# Designing a minibinder against a YwpF-like protein

The target is a YwpF-like protein from Bacillaceae.

Target sequence: MKTFRLVSLSVLPDSPSEEEIVEVDLIEGLIINREDNDRRWIIEAFIDKSYTDLFTTYKASNRELQLRVKITDESNEPAFVVATIMSINVLSEHLSVLFDAKIARTKFVNSEVILAQLLQQGLQGEELLKQFNHLVHQERKKLKTVK

Starting binder sequence: MSERDRRLMEMQREIARLPLEEVEGLANLTLDKLRELVERRYPDMSEEDVEQMAADLRLFIIMLFRKKAEEERRRRQ

Modelled complex:
């Protein structure tokens, strides 16, 4: 197994209009790659117990979480990870959350830039909406990781 | 089997025998404290091997704690 320090962890919203990015204040973090499966990682977040309700709610939803992480050093490029919670371990002084994760190559599409470009071209109404949705969909296809 | 792997299994066996309260105590340790325990147990290990072993033990301890805690809850019901 190859093991690395996880130095930054953020939970990205599925619906940015409804939720904000959650910055997780790590006491410590680990990310572990199984040598025979490059796509499967285990992430541990070692954090304050005040996070218990937040992660319990995430786990109860059973949805995949979009995580943005930094590995080894804060100056490194962020990695984007799709994860589910394996377990939430309430300890006497801390909380340990384990994730089953896949690292994705896909960056998020910047829809605001796309919209601004279409408005500068003079598109309006239904034409604007059609082109906006098309370009966003196309960019998501390009950015999605499949391995 | 590498020497690090043999030593890891040795510590894992020792920890697996501990009662829940002692496993929880280990689970509350920071990685730095866990590295100190590994260094004291195996003073001839390189810093790279100590760090890797401490991380592997951390994962094992947390998964073991979860299992023992679940077993204890079932016994009390």
């Amino acid at each position: 197994m190859k093991t690395f320090r996880l130095v930054s962890l953020s939970v990205l919203p599925d619906s940015p209009s409804e939720e904000e990015i959650v910055e997780v204040d790590l006491i410590e973090g680990l990310i572990i790659n199984r040598e025979d499966n490059d796509r499967r990682w285990i992430i541990e977040a070692f954090i304050d117990k005040s996070y218990t309700d937040l992660f319990t709610t995430y786990k109860a939803s059973n949805r995949e979480l979009q995580l943005r992480v930094k590995i080894t050093d804060e100056s490194n490029e962020p990695a984007f990870v799709v994860a589910t919670i394996m377990s939430i371990n309430v300890l006497s002084e801390h909380l340990s959350v384990l994730f089953d994760a896949k690292i994705a190559r896909t960056k998020f599409v910047n829809s605001e830039v796309i919209l601004a470009q279409l408005l500068q071209q003079g598109l309006q109404g239904e034409e604007l909406l059609k082109q906006f949705n098309h370009l966003v969909h196309q960019e998501r296809k390009k950015l999605k990781t499949v391995k | 089997m590498s020497e690090r792997d043999r030593r890891l299994m040795e510590m894992q066996r020792e920890i697996a025998r501990l009662p829940l309260e002692e496993v929880e105590g280990l689970a509350n340790l920071t990685l730095d404290k866990l590295r100190e325990l590994v260094e004291r147990r195996y003073p001839d290990m390189s810093e790279e091997d100590v760090e890797q072993m401490a991380a592997d033990l951390r994962l094992f301890i947390i998964m073991l704690f979860r299992k023992k805690a679940e077993e204890e809850r079932r016994r009390r019901q």

All structures and binding effects described here are inferred by computation, not observed in experiments.

## The target's Ser92 loop and neighbouring strands

Q: What happens on mutating the binder's glutamate 24 to aspartate?

A: The modelled interface improves, and this mutant becomes the best design so far. Glu24, in helix 2, hydrogen-bonds only to the backbone of target Ser92. Asp24 keeps that bond, adds one to the serine side chain and packs against it. The shorter arm probably holds the carboxylate at a better distance from this loop.

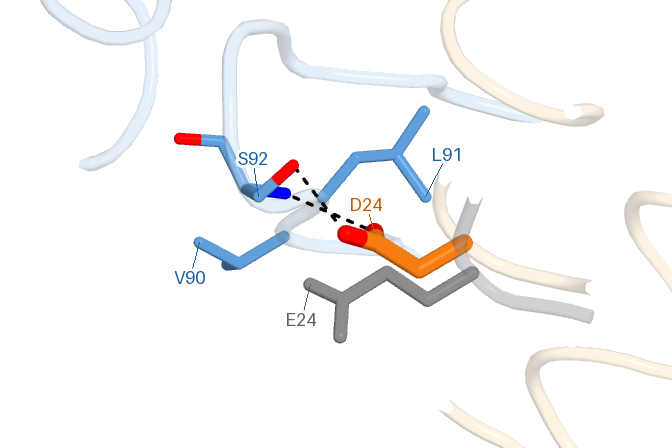
Glutamate 24 to aspartate beside target Val90, Leu91 and Ser92, with the old side chain gray, the new one orange and target residues blue. These views use one predicted model apiece and draw its polar contacts as dashes; the discussion ignores those that don't recur across predictions.

Q: With Asp24 in place, what comes of changing aspartate 32 to glutamate, glutamine 52 to asparagine and arginine 58 to phenylalanine?

A: The combination is predicted to be very harmful, and no reliable complex emerges. In helix 4, Arg58 lies against target Leu30 and Phe46 and forms a salt bridge with Glu44, which phenylalanine cannot do. Shortening Gln52 may also cost its hydrogen bond to target Thr3, while Asp32 has little contact to lose. The individual effects cannot be separated.

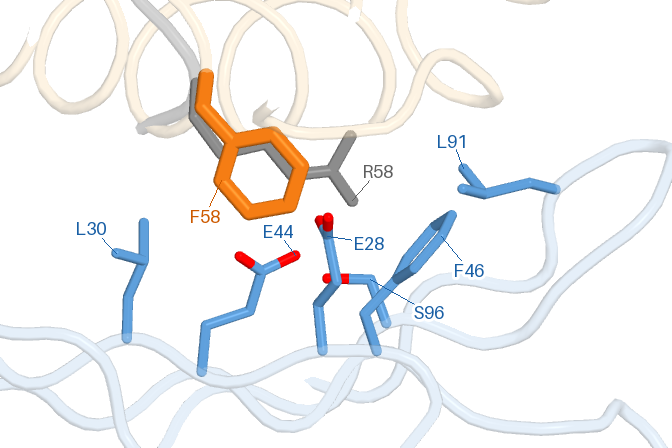
Arginine 58 to phenylalanine, overlaid on the earlier pose near target Leu30, Glu44 and Phe46.

Q: How does the design respond to mutating lysine 67 to isoleucine?

A: The modelled interface deteriorates. Neither side chain at this helix 4 position steadily touches the target, and the one change elsewhere is new packing of binder Asp56 on target Met1. The contacts do not explain the loss.

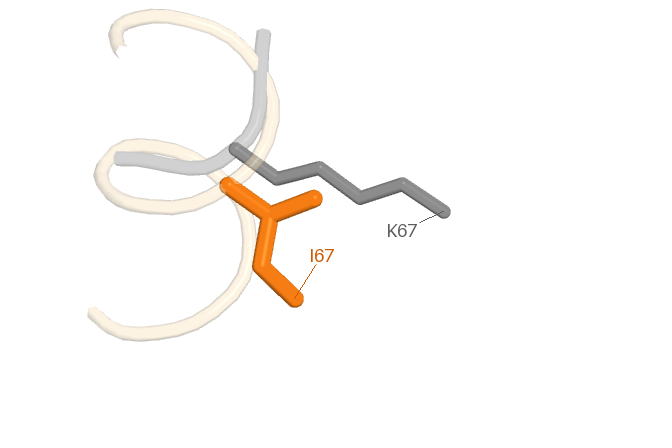
Lysine 67 to isoleucine, with no target residue near enough to draw.

Q: What about arginine 58 to tyrosine, isoleucine 62 to methionine and phenylalanine 65 to methionine?

A: These are predicted to do great harm, leaving the binder without a convincing placement. Tyrosine cannot replace the charge pairing with target Glu44. Further along helix 4, Ile62 rests on target Ser96 and Leu98, and Phe65 on Leu91. Flexible methionines may fill those spaces less well, though any of the three could be responsible.

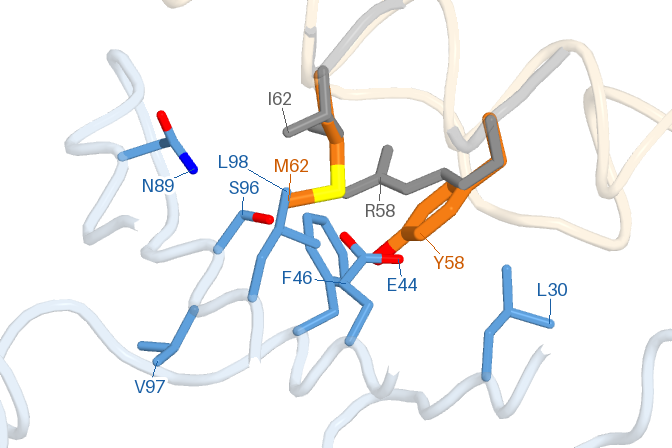
Arginine 58 to tyrosine and isoleucine 62 to methionine, overlaid on the earlier pose near target Glu44, Phe46, Ser96 and Leu98.

Q: What is the effect of alanine 27 to leucine, leucine 31 to lysine and alanine 55 to tryptophan?

A: The modelled interface deteriorates severely, with no dependable binding arrangement. Ala27 sits against target Leu91 and Ala55 against Thr3, where larger side chains may not fit. Leu31, in helix 3, packs on target Arg5 and Glu28, so lysine would bring a positive charge close to that arginine as well as to the glutamate.

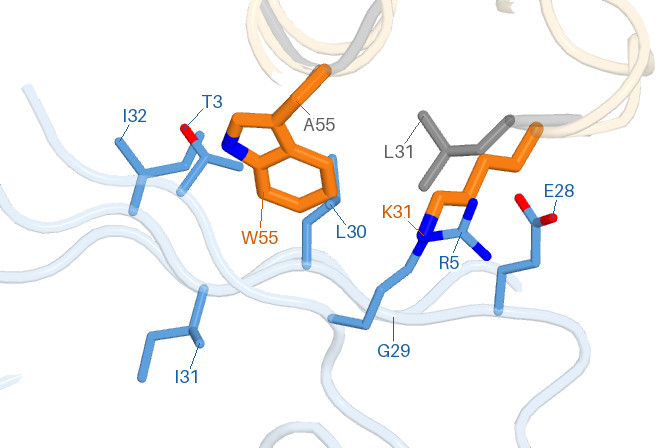
Leucine 31 to lysine and alanine 55 to tryptophan, overlaid on the earlier pose near target Thr3, Arg5, Glu28 and Leu30.

Q: Consider threonine 30 to asparagine, aspartate 32 to glutamate and isoleucine 62 to leucine. How does this mutant fare?

A: It is predicted to be harmless but no real gain, so it is not kept. Binder positions 30 and 32 only graze target Glu28, before and after. Leu62 preserves the packing on target Ser96 and Leu98 and also reaches Asn89, suggesting that a similar hydrophobic side chain fits here. Target Arg5 loses its packing with binder Leu31 and its salt bridge with binder Glu51, at little net cost.

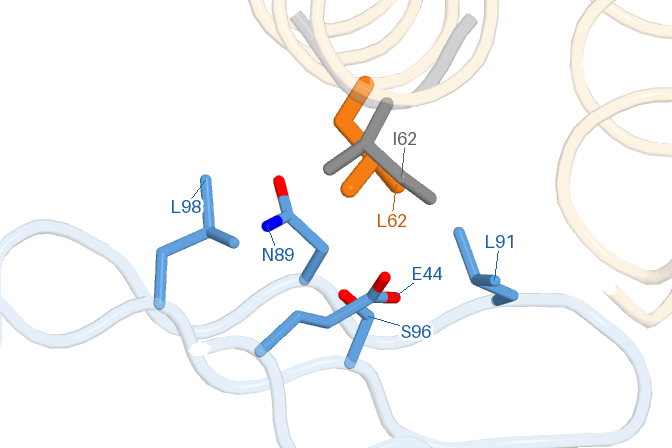
Isoleucine 62 to leucine among target Asn89, Ser96 and Leu98.

## The target's 91–94 loop and N-terminus

Q: What follows from mutating aspartate 24 to tyrosine?

A: The mutation is predicted to be harmful. Tyr24 packs on target Leu91 and still bonds to the Ser92 backbone, but gives up the bond to the serine side chain. Binder Ala27 also loses Leu91, and binder Asn28 loses its contacts with target Glu93. Despite some new contacts elsewhere, the ring seems to unsettle the fit around the loop.

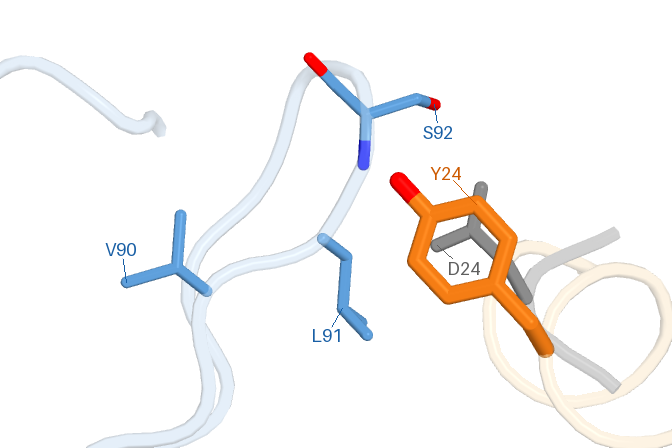
Aspartate 24 to tyrosine beside target Val90, Leu91 and Ser92.

Q: What happens with asparagine 28 to tyrosine, glutamine 52 to leucine and aspartate 56 to serine?

A: The modelled interface deteriorates drastically, and the binder's position becomes uncertain. Asn28, in helix 2, hydrogen-bonds to target Ser92 and His94 and to the backbone at Glu93 and His94. Tyrosine is unlikely to reproduce that compact network. Leu52 cannot keep the side-chain bond to target Thr3 either, whereas Asp56 has only slight contact to give up.

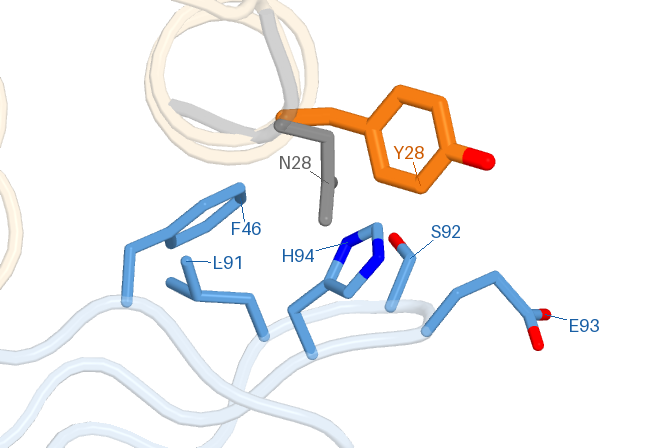
Asparagine 28 to tyrosine near target Leu91, Ser92, Glu93 and His94.

Q: How does aspartate 56 to tyrosine affect the design?

A: It is predicted to be helpful, making this the best design so far. From helix 4, Asp56 hardly reaches target Met1 and Thr3. Tyr56 packs on both and hydrogen-bonds to the Met1 backbone, while binder Leu59 gains packing on target Leu98. The ring appears to span a gap, offering a nonpolar surface with a polar tip.

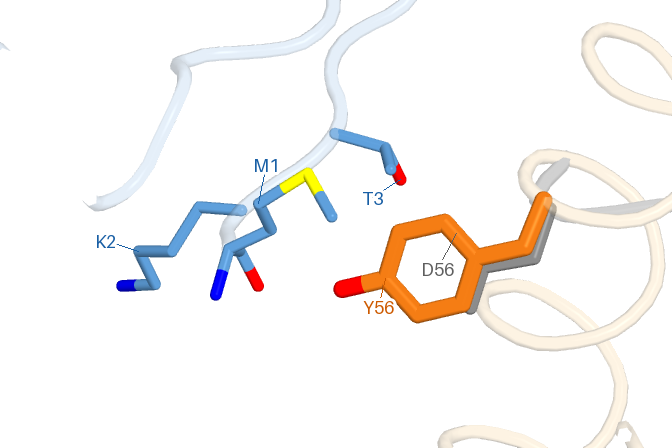
Aspartate 56 to tyrosine beside target Met1, Lys2 and Thr3.

Q: With Asp24 and Tyr56 carried forward, what comes of aspartate 24 to leucine, alanine 27 to arginine and leucine 31 to glutamine?

A: Great harm is predicted, and the model settles on no credible complex. Leucine cannot make the side-chain bonds from Asp24 to target Ser92, and arginine puts bulk and charge beside target Leu91. Glutamine makes the contact with target Arg5 and Glu28 more polar. Each could contribute.

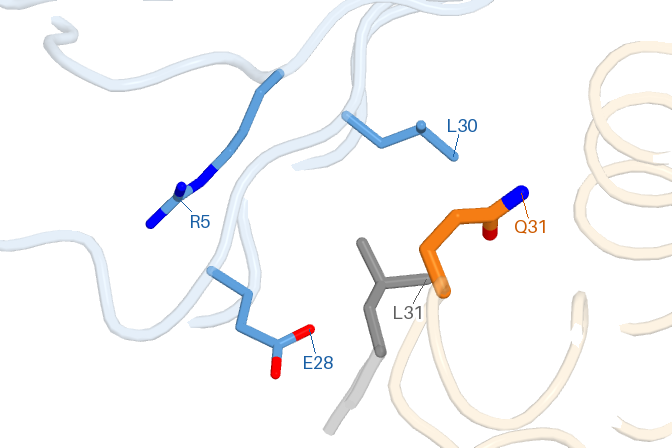
Leucine 31 to glutamine near target Arg5, Glu28 and Leu30.

## The target's surface around Thr3 and Glu28

Q: What results from alanine 27 to leucine, leucine 31 to phenylalanine and alanine 55 to arginine?

A: The modelled interface deteriorates sharply. Leu27 still touches target Leu91, and Arg55 adds a hydrogen bond to target Thr3, but Phe31 no longer packs on target Arg5 or Glu28. Binder Asp32 loses a salt bridge to Arg5, Leu59 leaves target Leu98, and Ile62 shifts from target Ser96 to Glu44. The added bulk may displace helix 4.

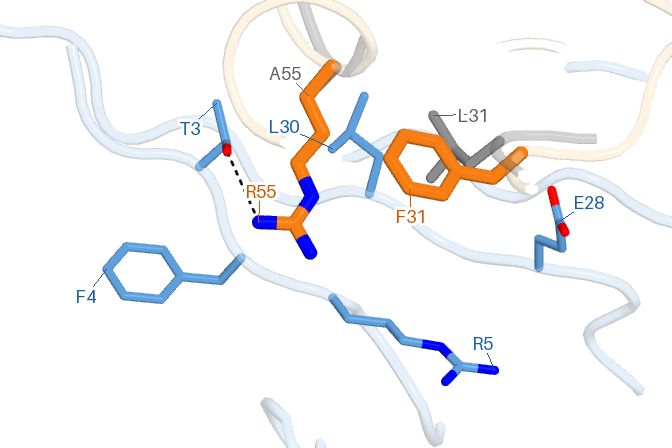
Alanine 55 to arginine and leucine 31 to phenylalanine near target Thr3, Arg5, Glu28 and Leu30.

Q: What does leucine 31 to phenylalanine do alone?

A: It is predicted to be harmful, though less so than the triple mutant, implying that one or both of the other mutations add damage. Phe31 keeps the backbone hydrogen bond to target Glu28 but trades packing on Arg5 and Glu28 for packing on Leu30. The rigid ring may suit this spot poorly, although the contacts alone do not settle why.

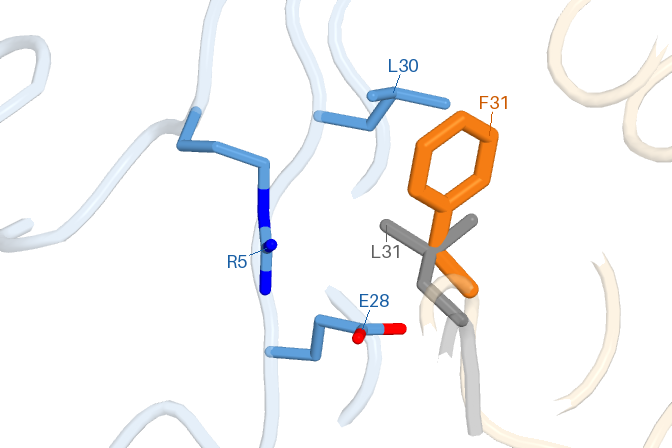
Leucine 31 to phenylalanine beside target Arg5, Glu28 and Leu30.

## The target's Ser92 loop and Glu44 patch

Q: And aspartate 24 to leucine on its own?

A: The modelled interface deteriorates. Leu24 packs on target Leu91 but loses both hydrogen bonds to Ser92. Binder Asn28 picks up a bond to the Ser92 backbone, yet loses its packing on target Leu91 and Glu93 and its bond to the His94 backbone. As with tyrosine, hydrophobic contact seems a poor exchange for a short polar group.

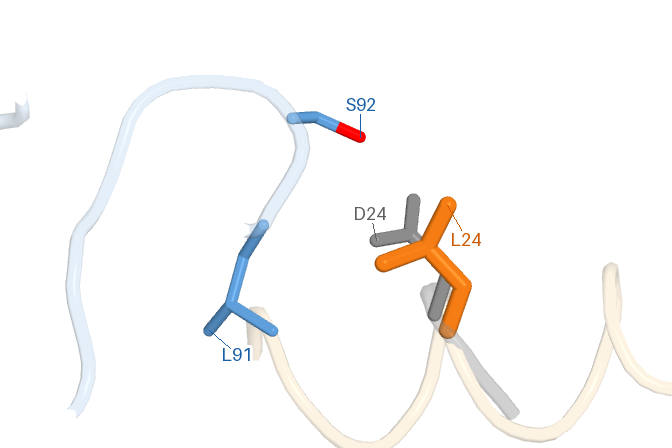
Aspartate 24 to leucine beside target Leu91 and Ser92.

Q: How does the binder fare with asparagine 28 to phenylalanine, arginine 58 to glutamate and arginine 66 to histidine?

A: This mutant is predicted to be severely harmful, with no trustworthy placement on the target. Phenylalanine has no polar group for the target loop, and Glu58 would face target Glu44 with a like charge. Arg66, which packs on target Ser87, seems to have less at stake.

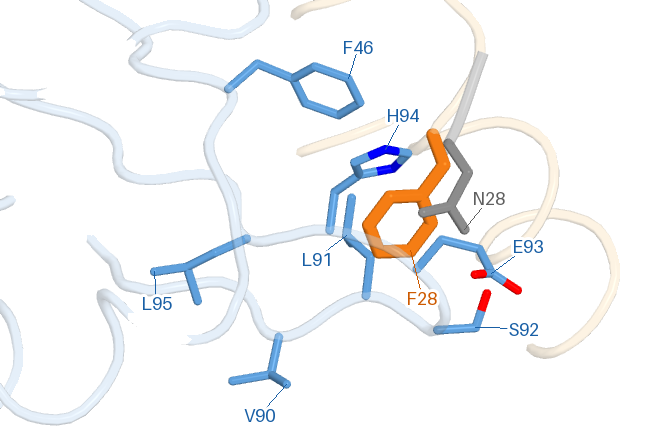
Asparagine 28 to phenylalanine, overlaid on the earlier pose near target Leu91, Ser92, Glu93 and His94.

Q: What about alanine 27 to proline, glutamine 52 to phenylalanine and arginine 58 to methionine?

A: The modelled interface deteriorates greatly, and no well-defined complex remains. Methionine could mimic the arginine's packing on target Leu30 and Phe46, but not its salt bridge with Glu44. Proline may also distort helix 2 beside target Leu91. Gln52 by now only brushes target Met1 and Thr3.

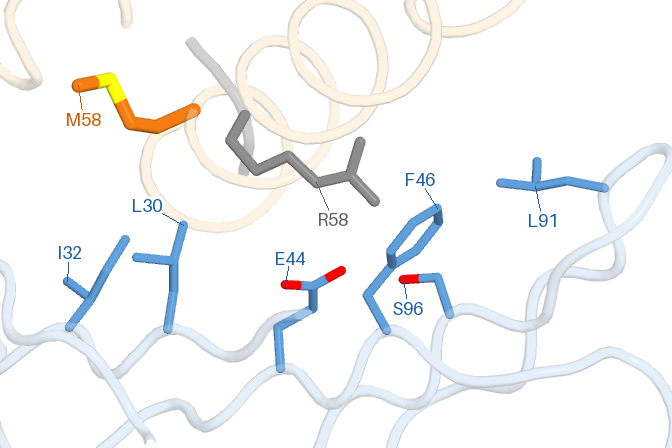
Arginine 58 to methionine near target Leu30, Glu44 and Phe46.

Q: What is the effect of aspartate 24 to valine, asparagine 28 to leucine and tyrosine 56 to threonine?

A: The mutations are predicted to be very harmful, and the binder docks differently. Val24 now meets target Met1, Leu28 lies on target Ile42 and Met86, and Thr56 has no lasting contact. Losing polar anchors at both the Ser92 loop and the N-terminus plausibly lets the binder move.

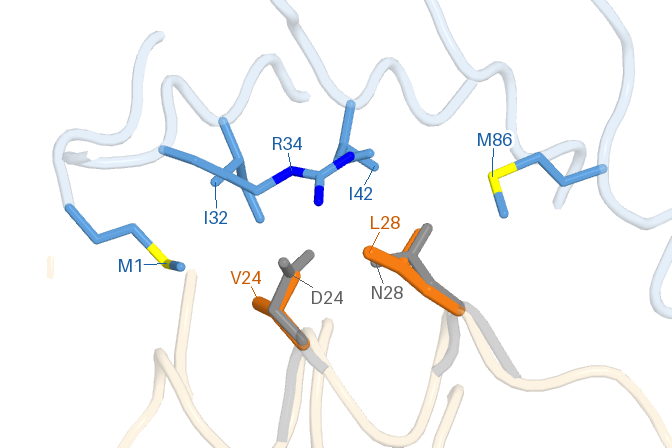
Asparagine 28 to leucine and aspartate 24 to valine near target Met1, Ile42 and Met86, with the old binder overlaid on the new pose.

Q: What follows from asparagine 28 to phenylalanine, leucine 31 to phenylalanine and isoleucine 62 to methionine?

A: A large deterioration of the modelled interface follows, with no reliable docking. Phe31 is already unfavorable alone. Removing the Asn28 bonds to the target loop probably compounds that, and Met62 may disturb the packing on target Ser96 and Leu98.

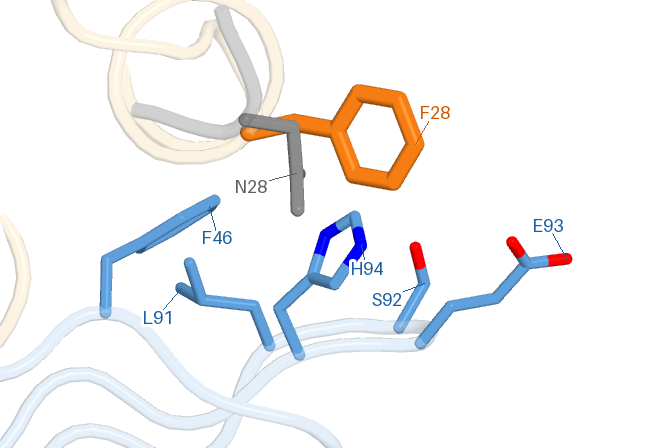
Asparagine 28 to phenylalanine near target Leu91, Ser92, Glu93 and His94.

## The rim at target Arg5, Thr3 and Ser87

Q: What does arginine 35 to threonine do?

A: It is predicted to be harmless, with essentially no change, and is not kept. Arg35, in helix 3, lies near the like charge of target Arg5, while Thr35 makes no steady contact. Binder Leu31 also stops packing on target Glu28. Either the repulsion is weak or the two effects cancel.

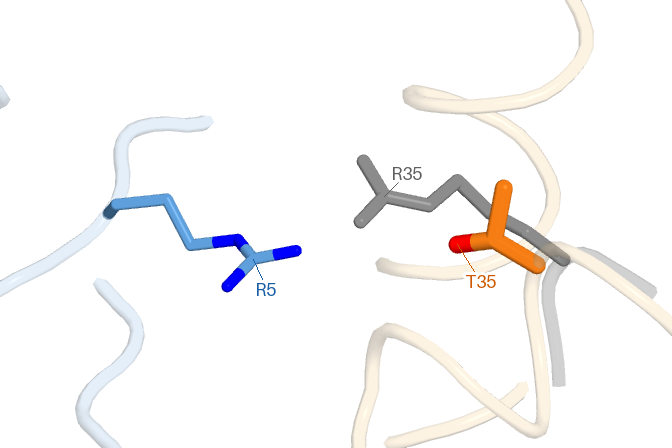
Arginine 35 to threonine near target Arg5.

Q: What happens with glutamate 47 to aspartate, glutamate 51 to arginine and arginine 66 to glycine?

A: The modelled interface improves, and all three helix 4 mutations are kept. Glu51 has no steady contact by this stage, whereas Arg51 hydrogen-bonds to both the backbone and side chain of target Thr3. Position 47 makes no steady contact either way, and Gly66 gives up packing on target Ser87, only grazing Asn89. Binder Leu31 and Asp32 lose their contacts with target Arg5. The Thr3 bonds are a plausible source of the gain, but no mutant isolates them.

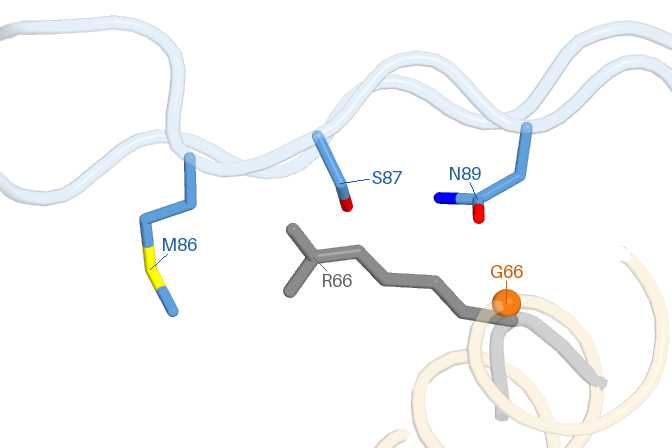
Arginine 66 to glycine near target Met86, Ser87 and Asn89.

## What this target wants

This mutant is the best design overall, carrying Asp24, Asp47, Arg51, Tyr56 and Gly66. Its interface is confidently modelled and predicted to be far better than the starting one.

Final binder sequence: MSERDRRLMEMQREIARLPLEEVDGLANLTLDKLRELVERRYPDMSDEDVRQMAAYLRLFIIMLFGKKAEEERRRRQ

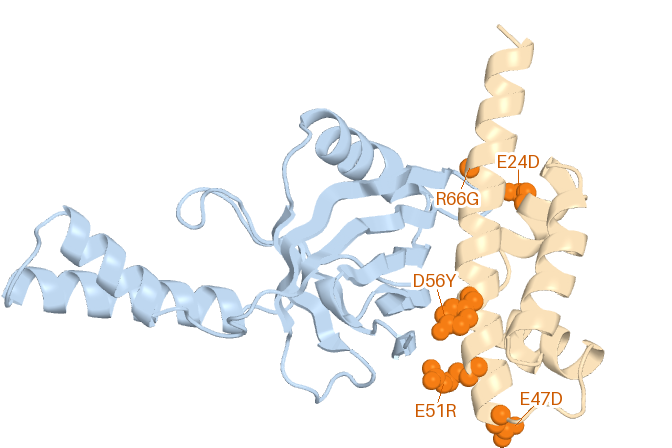
The final complex, with the target pale blue, the binder pale orange and side chains that differ from the start as orange spheres.

At the target's 91–94 loop, the predictions favor short polar side chains: binder Asp24 for Ser92, and Asn28 for Ser92 through His94. At the target's N-terminus they favor longer ones that can hydrogen-bond, namely Tyr56 at Met1 and, less certainly, Arg51 at Thr3.

Across the target's strands, the favored design pairs binder Arg58 with Glu44 while packing it on Leu30 and Phe46. Hydrophobic binder residues cover the neighbouring surface: Leu59 on Ile32, Ile42 and Leu98; Ile62, or perhaps leucine, on Asn89, Ser96 and Leu98; and Phe65 on Asn89 through Leu91. Binder Ala27 and Ala55 stay small, and Leu31 bonds through its backbone to target Glu28. Contacts with target Arg5 appear dispensable.

The predictions argue against tyrosine or leucine at binder position 24, phenylalanine at 31 and isoleucine at 67. They also disfavor replacing Asn28 or Arg58 and enlarging Ala27 or Ala55, although that evidence comes only from mutants with several mutations at once.